The target is Gp52, with this sequence: MSVITDRFEAVDESGNKYNVVVRQDVIDTSTFAEQSSELSLKEYRLSNGEPLNRVSENVFRLVRSGVEITRI

The starting nanobody, numbered sequentially along its chain, is: QVQLVESGGGSVQAGGSLRLSCVASGDVFRIEFLGWFRQAPGKEREGVAALRTSDGSTYYADSVKGRFTVSLDNAKNTVYLQMNSLKPEDTALYYCAAVARAPGSSDPYIYDGYWGQGTQVTVSA

Backbone model:
């Protein structure tokens, strides 16, 4: 079950602002490996639900449009 | 950056088969897991099948075990989902997903999820 752990603003090259929501979940990887472990998985979305893929520490890409936005 | 592109969706009658493909590109060396999620209308997105890239170990949701097979072609950075004995309940938008080490220094044990745009699978009775 994922929960919201952070929110922040980001901006694209044209100056448009976006509200980003960070969702975080724990994945049990013991089914993948002989050693037991859990991963903390972060997902990024706009507040309207549109998915983002992280490019670098502060840069994200909208999956649908390919537009890059940078955390303020 | 990691980019994921799915293909292979379509319509099929119950009992039929489909094979989905997902090509990963960019910083593929950061990817630890590749796999498939699905989302049916009005439902939450759920994991379907996944593979750890380092050793090829696999995961399947109980609802698809024995019917679906996930596999990886490392040379092509392509993960496949072979779906056999399809049921109307398998109807959903299927997403390729990757779990990769975060590209920054915020938390060294944090992974980022990457998503494709999805490919529709429709199974009619």
């Amino acid at each position: 079950m994922s929960v919201i752990t952070d929110r922040f603003e980001a901006v694209d090259e044209s100056g448009n602002k976006y509200n980003v929501v960070v969702r975080q979940d724990v994945i049990d990887t013991s089914t993948f490996a002989e050693q037991s472990s859990e991963l903390s998985l972060k997902e990024y979305r706009l507040s309207n639900g549109e998915p983002l893929n992280r490019v670098s520490e502060n840069v994200f890409r909208l999956v649908r449009s390919g537009v890059e936005i940078t955390r303020i | 950056q990691v980019q994921l592109v799915e293909s292979g969706g379509g319509s099929v009658q119950a009992g039929g088969s489909l094979r989905l493909s997902c090509v990963a590109s960019g910083d593929v060396f950061r990817i630890e897991f590749l796999g498939w999620f699905r989302q049916a209308p009005g439902k939450e997105r759920e994991g379907v099948a996944a593979l750890r890239t380092s050793d090829g170990s696999t995961y399947y949701a109980d609802s698809v075990k024995g019917r679906f097979t996930v596999s990886l072609d490392n040379a092509k950075n392509t993960v496949y989902l072979q779906m056999n004995s399809l049921k109307p309940e398998d109807t959903a938008l299927y997403y390729c997903a990757a779990v990769a080490r975060a590209p920054g220094s915020s938390d060294p044990y944090i992974y980022d999820g990457y998503w494709g745009q999805g490919t529709q699978v429709t199974v009619s009775a």

Every structure and outcome here is a computer prediction, and none has been checked by experiment.

## Tryptophan at 112

Is the D112W mutant a tighter or a looser binder than the starting design? Looser, by prediction. The change swaps a small acid in CDR3 for a large aromatic ring. Neither version has a reliably placed complex, so no contacts explain the drop, and the start remains the baseline.

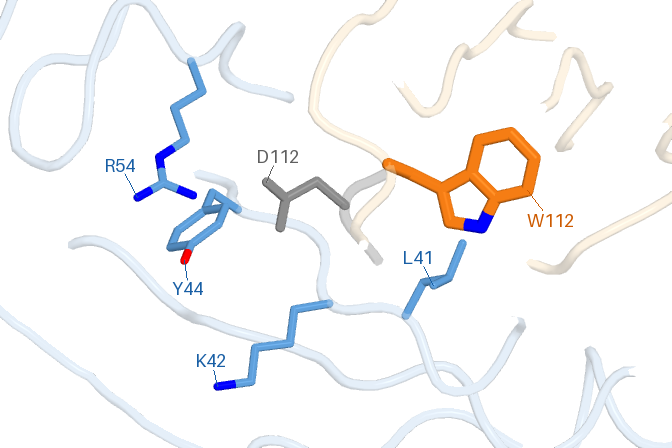
D112W near Gp52's L41, K42, Y44 and R54, with the old side chain gray, the new one orange and target residues blue. The close-ups each come from a single predicted structure, whose polar contacts are dashed; some don't hold up in repeat predictions, and the text doesn't count them.

## Threonines at 57 and 106

How does S57T/S106T alter the interaction with Gp52? It is predicted to weaken it. Each change adds a methyl group to a serine, one in CDR2 and one in CDR3. The binding geometry is still uncertain, so neither can be singled out, and both are dropped.

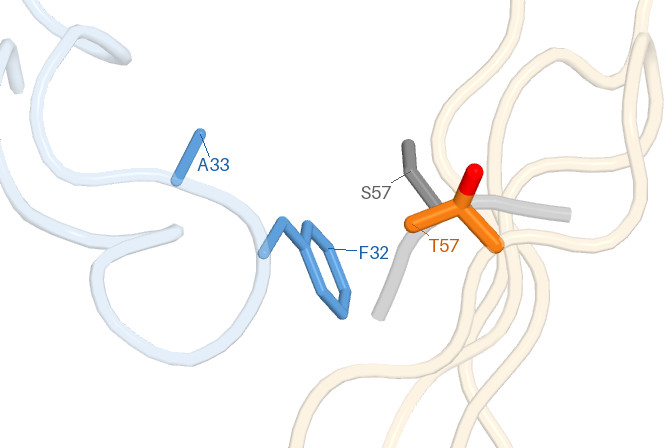
S57T beside target residues F32 and A33.

## Arginine at 109

Is binding lower or higher after Y109R? Higher, in the prediction. The nanobody now settles into a defined position, with R109 in CDR3 making a backbone-to-backbone hydrogen bond to S40, in a strand of Gp52.

Tyrosine has the same backbone groups, so the side chain's role is probably indirect. A flexible, positive arginine may sit more comfortably near the target's acidic E38, though no salt bridge appears. Y109R becomes the baseline.

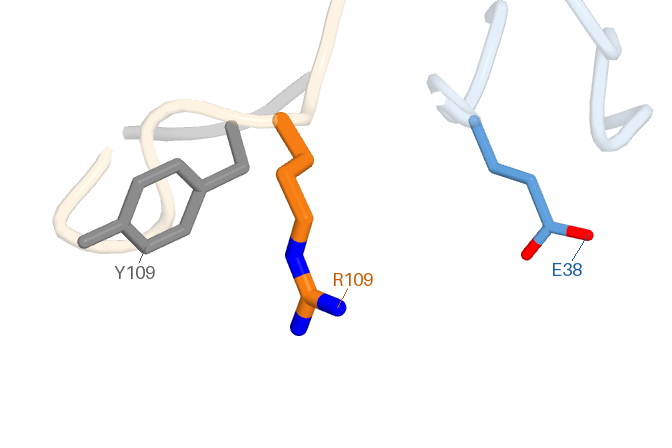
Y109R with the target's E38.

## Phenylalanine at 57, leucine at 111

Is there any binding benefit from S57F/Y111L? None, as the pair is a predicted liability. In the baseline, the binder's S57 rests against F32 in a target helix. Its Y111 lies against Gp52's L39 and pairs its backbone with S40 and K42.

The mutant has no dependable placement. A phenyl ring might crowd F32, but position 111 changes too, so the cause is open. The baseline stays.

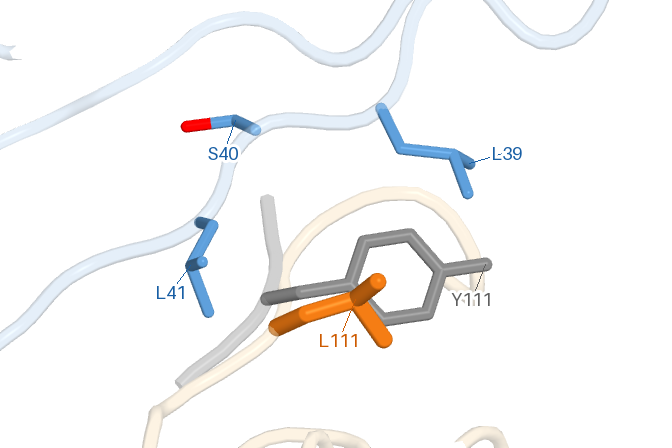
Y111L alongside L39, S40 and L41 of the target.

## Isoleucine at 58, proline at 114

Can I order T58I/Y114P without worrying about losing binding? No, predicted binding falls sharply. The binder's T58 only grazes the target's T31 and F32, whereas its Y114 leans on N53 and R54 and hydrogen bonds to the R54 backbone.

The mutant loses its defined position and is set aside. Proline is the likelier culprit, since it removes the ring and hydroxyl and constrains the CDR3 backbone, but it is not tested alone.

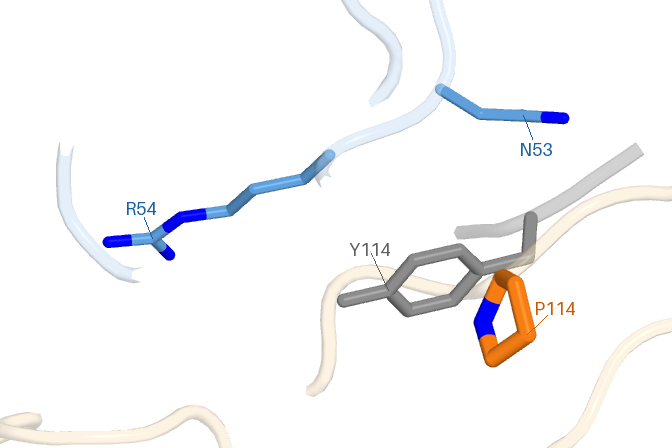
Y114P next to Gp52's N53 and R54.

## Valine at 110

What does I110V do to affinity? The prediction is that it lowers it. The binder's I110 sits against the target's K42, and with valine, just one carbon smaller, the complex can no longer be placed with confidence. This baseline may have little tolerance for a smaller side chain here. I110 stays.

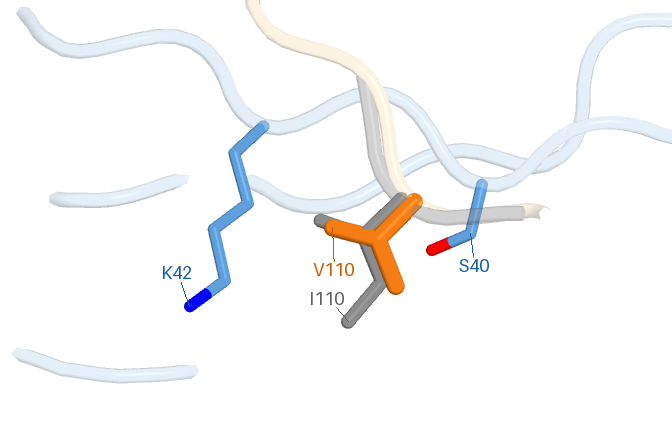
I110V with target residues S40 and K42.

## Tryptophan at 50, alanine at 57

Does A50W/S57A bind more tightly or more loosely than the baseline? More loosely, by prediction. Both CDR2 residues touch the target's F32 in the baseline, and the mutant has no clear binding geometry. Tryptophan may overfill the space around that ring, or the serine hydroxyl may be missed. Neither change is kept.

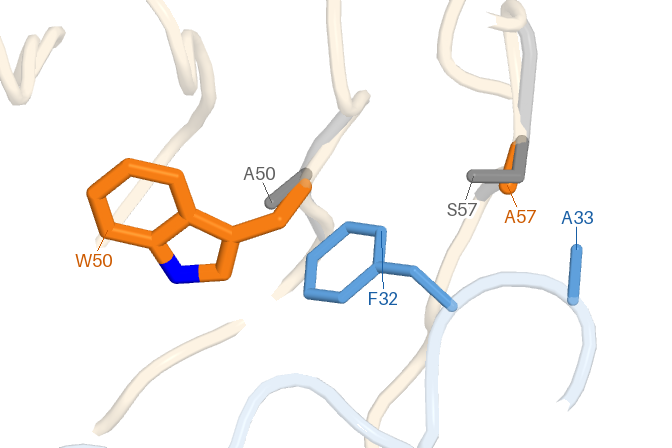
A50W/S57A near Gp52's F32 and A33, with the mutant laid onto the earlier design's pose.

## Threonine at 57, glutamate at 113

How does S57T/G113E affect the interaction? The modelled interaction weakens. In the baseline, S57 meets the target's F32 and G113 makes a backbone hydrogen bond with K42, while the mutant's position is uncertain.

Glutamate would bring negative charge close to Gp52's E43, a plausible source of repulsion. However, S57T also appeared in an earlier weaker mutant and could share the blame. The baseline holds.

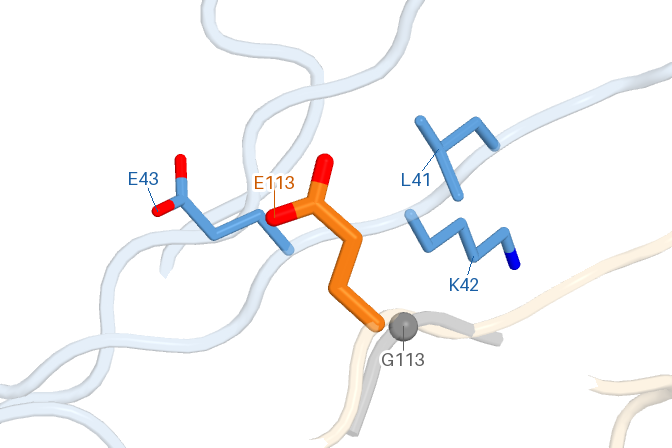
G113E beside the target's L41, K42 and E43.

## Alanine at 57, lysine at 111

Is binding lower or higher with S57A/Y111K? Lower, as computed, and again without a trustworthy arrangement of the chains. Lysine puts a charge where the binder's Y111 covered the target's hydrophobic L39, which seems a poor match. S57A also alters a neighbor of the target's F32, so the effects cannot be separated. Both are discarded.

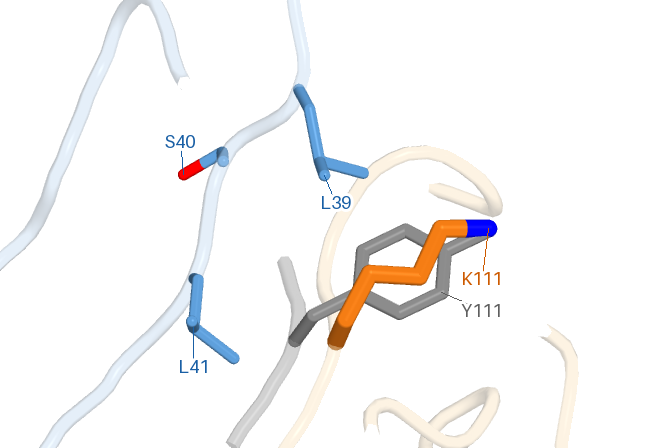
Y111K with Gp52's L39, S40 and L41.

## Isoleucine at 103, arginine at 113

Does P103I/G113R bring any binding benefit? Yes, a large predicted one. R113 keeps glycine's backbone bond to the target's K42, lays its side chain along L41 and E43, and forms a salt bridge with E43. Arginine suits such a spot, offering a hydrocarbon stem for the leucine and a positive tip for the acid.

Elsewhere in CDR3, P103 only brushed Gp52's R54, while I103 nestles against S56. The binder's D112 gains a hydrogen bond to Y44, although its F33, R52 and S57 lose contact with F32. The credit belongs to the pair, which forms the new baseline.

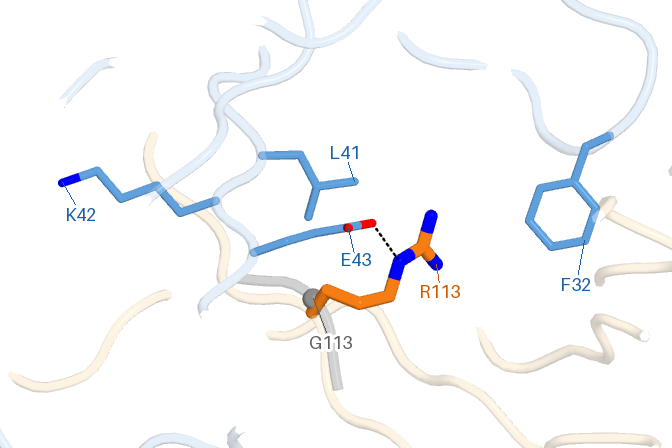
G113R with F32, L41, K42 and E43 of the target.

## Proline at 103, alanine at 113

Could I order I103P/R113A and expect to keep binding? No, a large drop is predicted. A113 retains the backbone bond to Gp52's K42 and still touches L41, but cannot reach E43. The binder's D112 also loses its bond to Y44.

P103 contacts the target's R54 and S56, and new contacts appear, including a hydrogen bond from the binder's W115 to E43. These evidently do not compensate. The missing salt bridge is a likely cause, though proline may contribute. I103 and R113 stay.

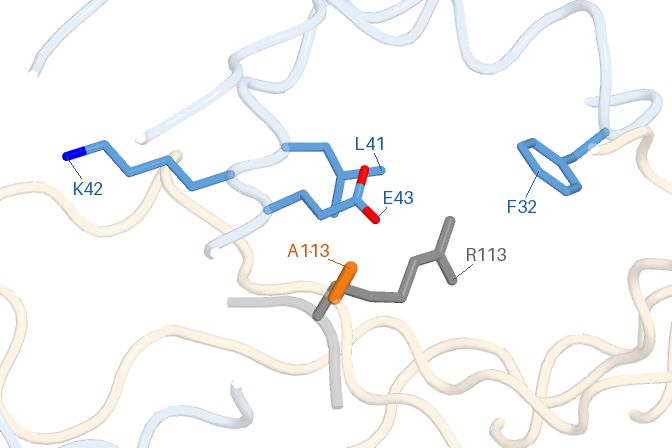
R113A shown with Gp52's F32, L41, K42 and E43.

## Leucine at 110

What does I110L do to affinity? It leaves predicted affinity essentially unchanged. Leucine gives up the contact with the target's K42 and only skims S40, while the binder's R109 picks up L39 and its W115 picks up P51.

That K42 contact therefore seems dispensable here. The earlier loss with valine may reflect its smaller size or a more fragile baseline. With nothing gained, I110 is retained.

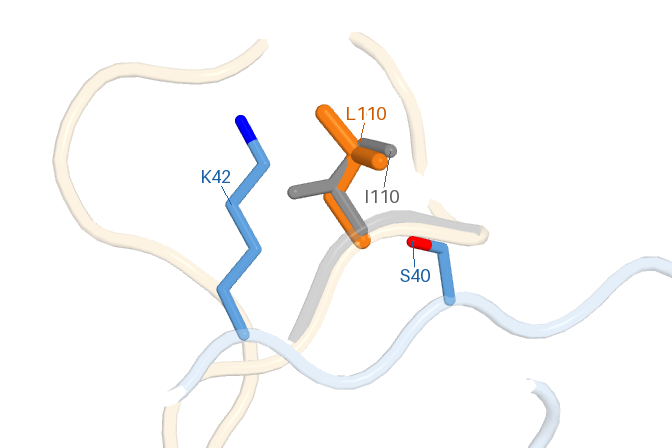
I110L near the target's S40 and K42.

## Isoleucine at 112

Relative to the baseline, is D112I tighter or looser? It is expected to be looser. The binder's D112 hydrogen bonds to Gp52's Y44 and forms a salt bridge with R54. Isoleucine touches both residues but can make neither polar interaction.

The binder's Q117 also loses its hydrogen bond to the V63 backbone, while F33 and W115 gain nonpolar contacts. This site appears to favor charge pairing over hydrophobic bulk, which would also fit the D112W result. Aspartate stays.

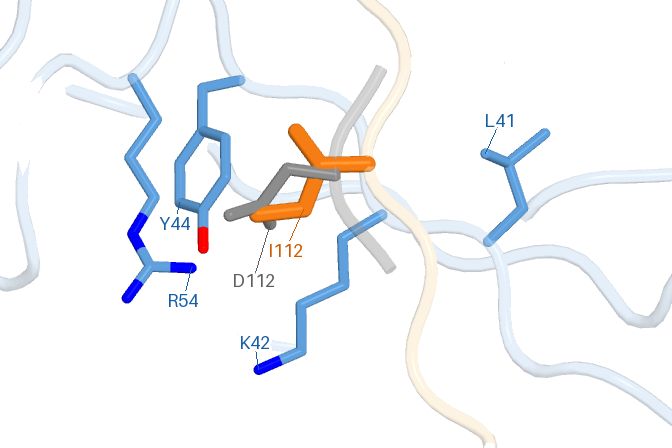
D112I among target residues L41, K42, Y44 and R54.

## Methionine at 99, leucine at 111

How does V99M/Y111L change the interaction? It strengthens it, in the prediction. M99 in CDR3 rests on the target's L41, as valine did. L111 keeps the L39 contact and the backbone bonds to S40 and K42, but gives up tyrosine's contact with L41.

The longer, flexible methionine and the smaller leucine may share this hydrophobic surface better. Further off, the binder's Q1 gains a backbone bond with V55, S57 returns to F32, and I103 reaches R54. Y111L was earlier part of a weaker mutant, so its partner change or background appears to matter. Both changes join the baseline.

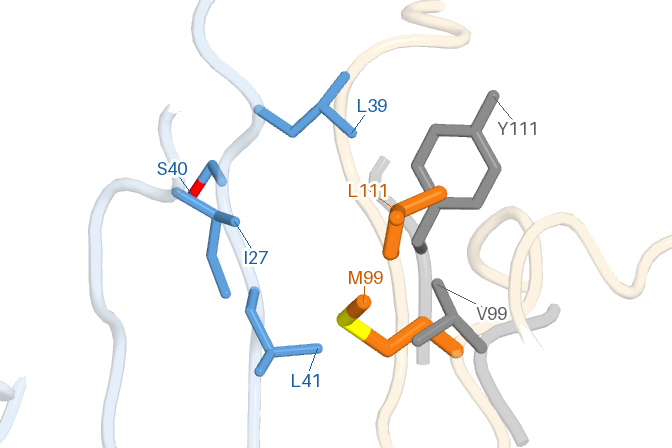
V99M/Y111L with Gp52's I27, L39, S40 and L41.

## Proline at 103, tyrosine at 111

Is binding lower or higher after I103P/L111Y? Lower, as modelled. I103 lies against the target's R54 and S56 and hydrogen bonds to R54 through its backbone, whereas P103 makes no lasting contact. Y111 reproduces leucine's contacts.

The binder's Q1 loses its backbone bond with V55, and R113 loses its salt bridge to E43, although W115 and Q117 gain contacts. Proline, which is rigid and lacks a backbone NH, may reshape the loop, but the tyrosine could matter too. The baseline is unchanged.

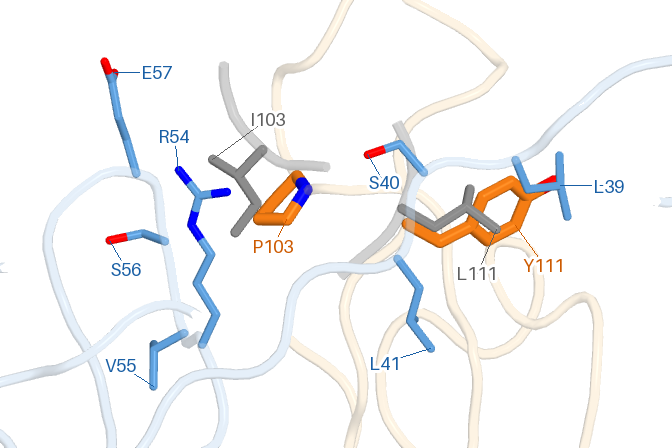
I103P/L111Y with the target's L39 to L41 and R54 to E57.

## Tyrosine at 111, leucine at 113

Is there any binding benefit from L111Y/R113L? No, the pair is predicted to hurt. Y111 again matches leucine's contacts. L113 still touches Gp52's L41 and E43 and keeps the backbone bond to K42, but has no charge for the salt bridge. The binder's R109 also slips off L39, and W115 off V63.

Along with the alanine and glutamate mutants, this suggests that 113 favors a positive charge, though none of them changes that position alone. The baseline stands.

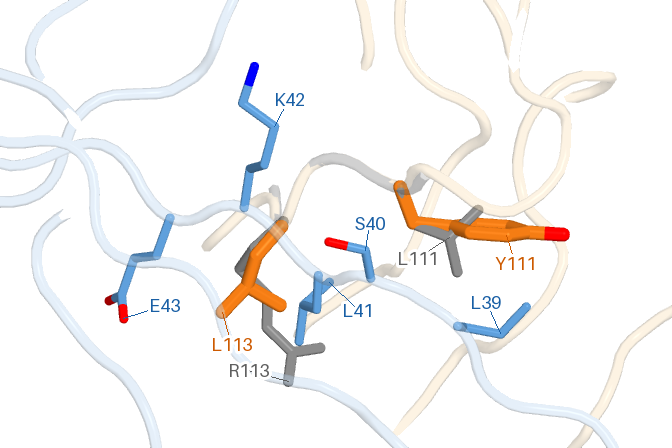
L111Y/R113L along target residues L39 to E43.

## What Gp52 wants from a binder

The best design carries V99M/P103I/Y109R/Y111L/G113R. It has a confidently modelled interface and is predicted to bind far better than the start.

Its sequence is: QVQLVESGGGSVQAGGSLRLSCVASGDVFRIEFLGWFRQAPGKEREGVAALRTSDGSTYYADSVKGRFTVSLDNAKNTVYLQMNSLKPEDTALYYCAAMARAIGSSDPRILDRYWGQGTQVTVSA

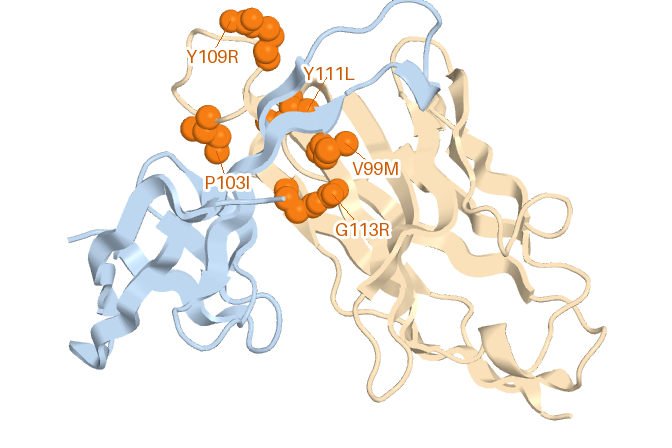
The whole final complex, with Gp52 pale blue, the nanobody pale orange and side chains that differ from the start as orange spheres.

The predictions favor a CDR3 that runs along Gp52's strand, with binder positions 109, 111 and 113 making backbone hydrogen bonds to S40 and K42. Arginine is preferred to tyrosine at 109. Hydrophobic side chains at 99 and 111, best as methionine and leucine together, cover the target's L41 and L39. Opposite charges sit alongside, with the binder's D112 facing R54 and its R113 facing E43. Position 110 accepts isoleucine or leucine.

On the neighboring target strand, the binder's I103 and Y114 meet the stretch from N53 to S56. Its F33, A50, R52, S57 and Y59 surround the target's F32, and framework residues Q1, W115 and Q117 add hydrogen bonds.

The predictions argue against hydrophobic replacements at 112 and valine at 110. With less certainty, because these changes come in pairs, they also disfavor proline at 103 or 114, lysine at 111, losing the positive charge at 113, tryptophan at 50, and replacing the serine at 57.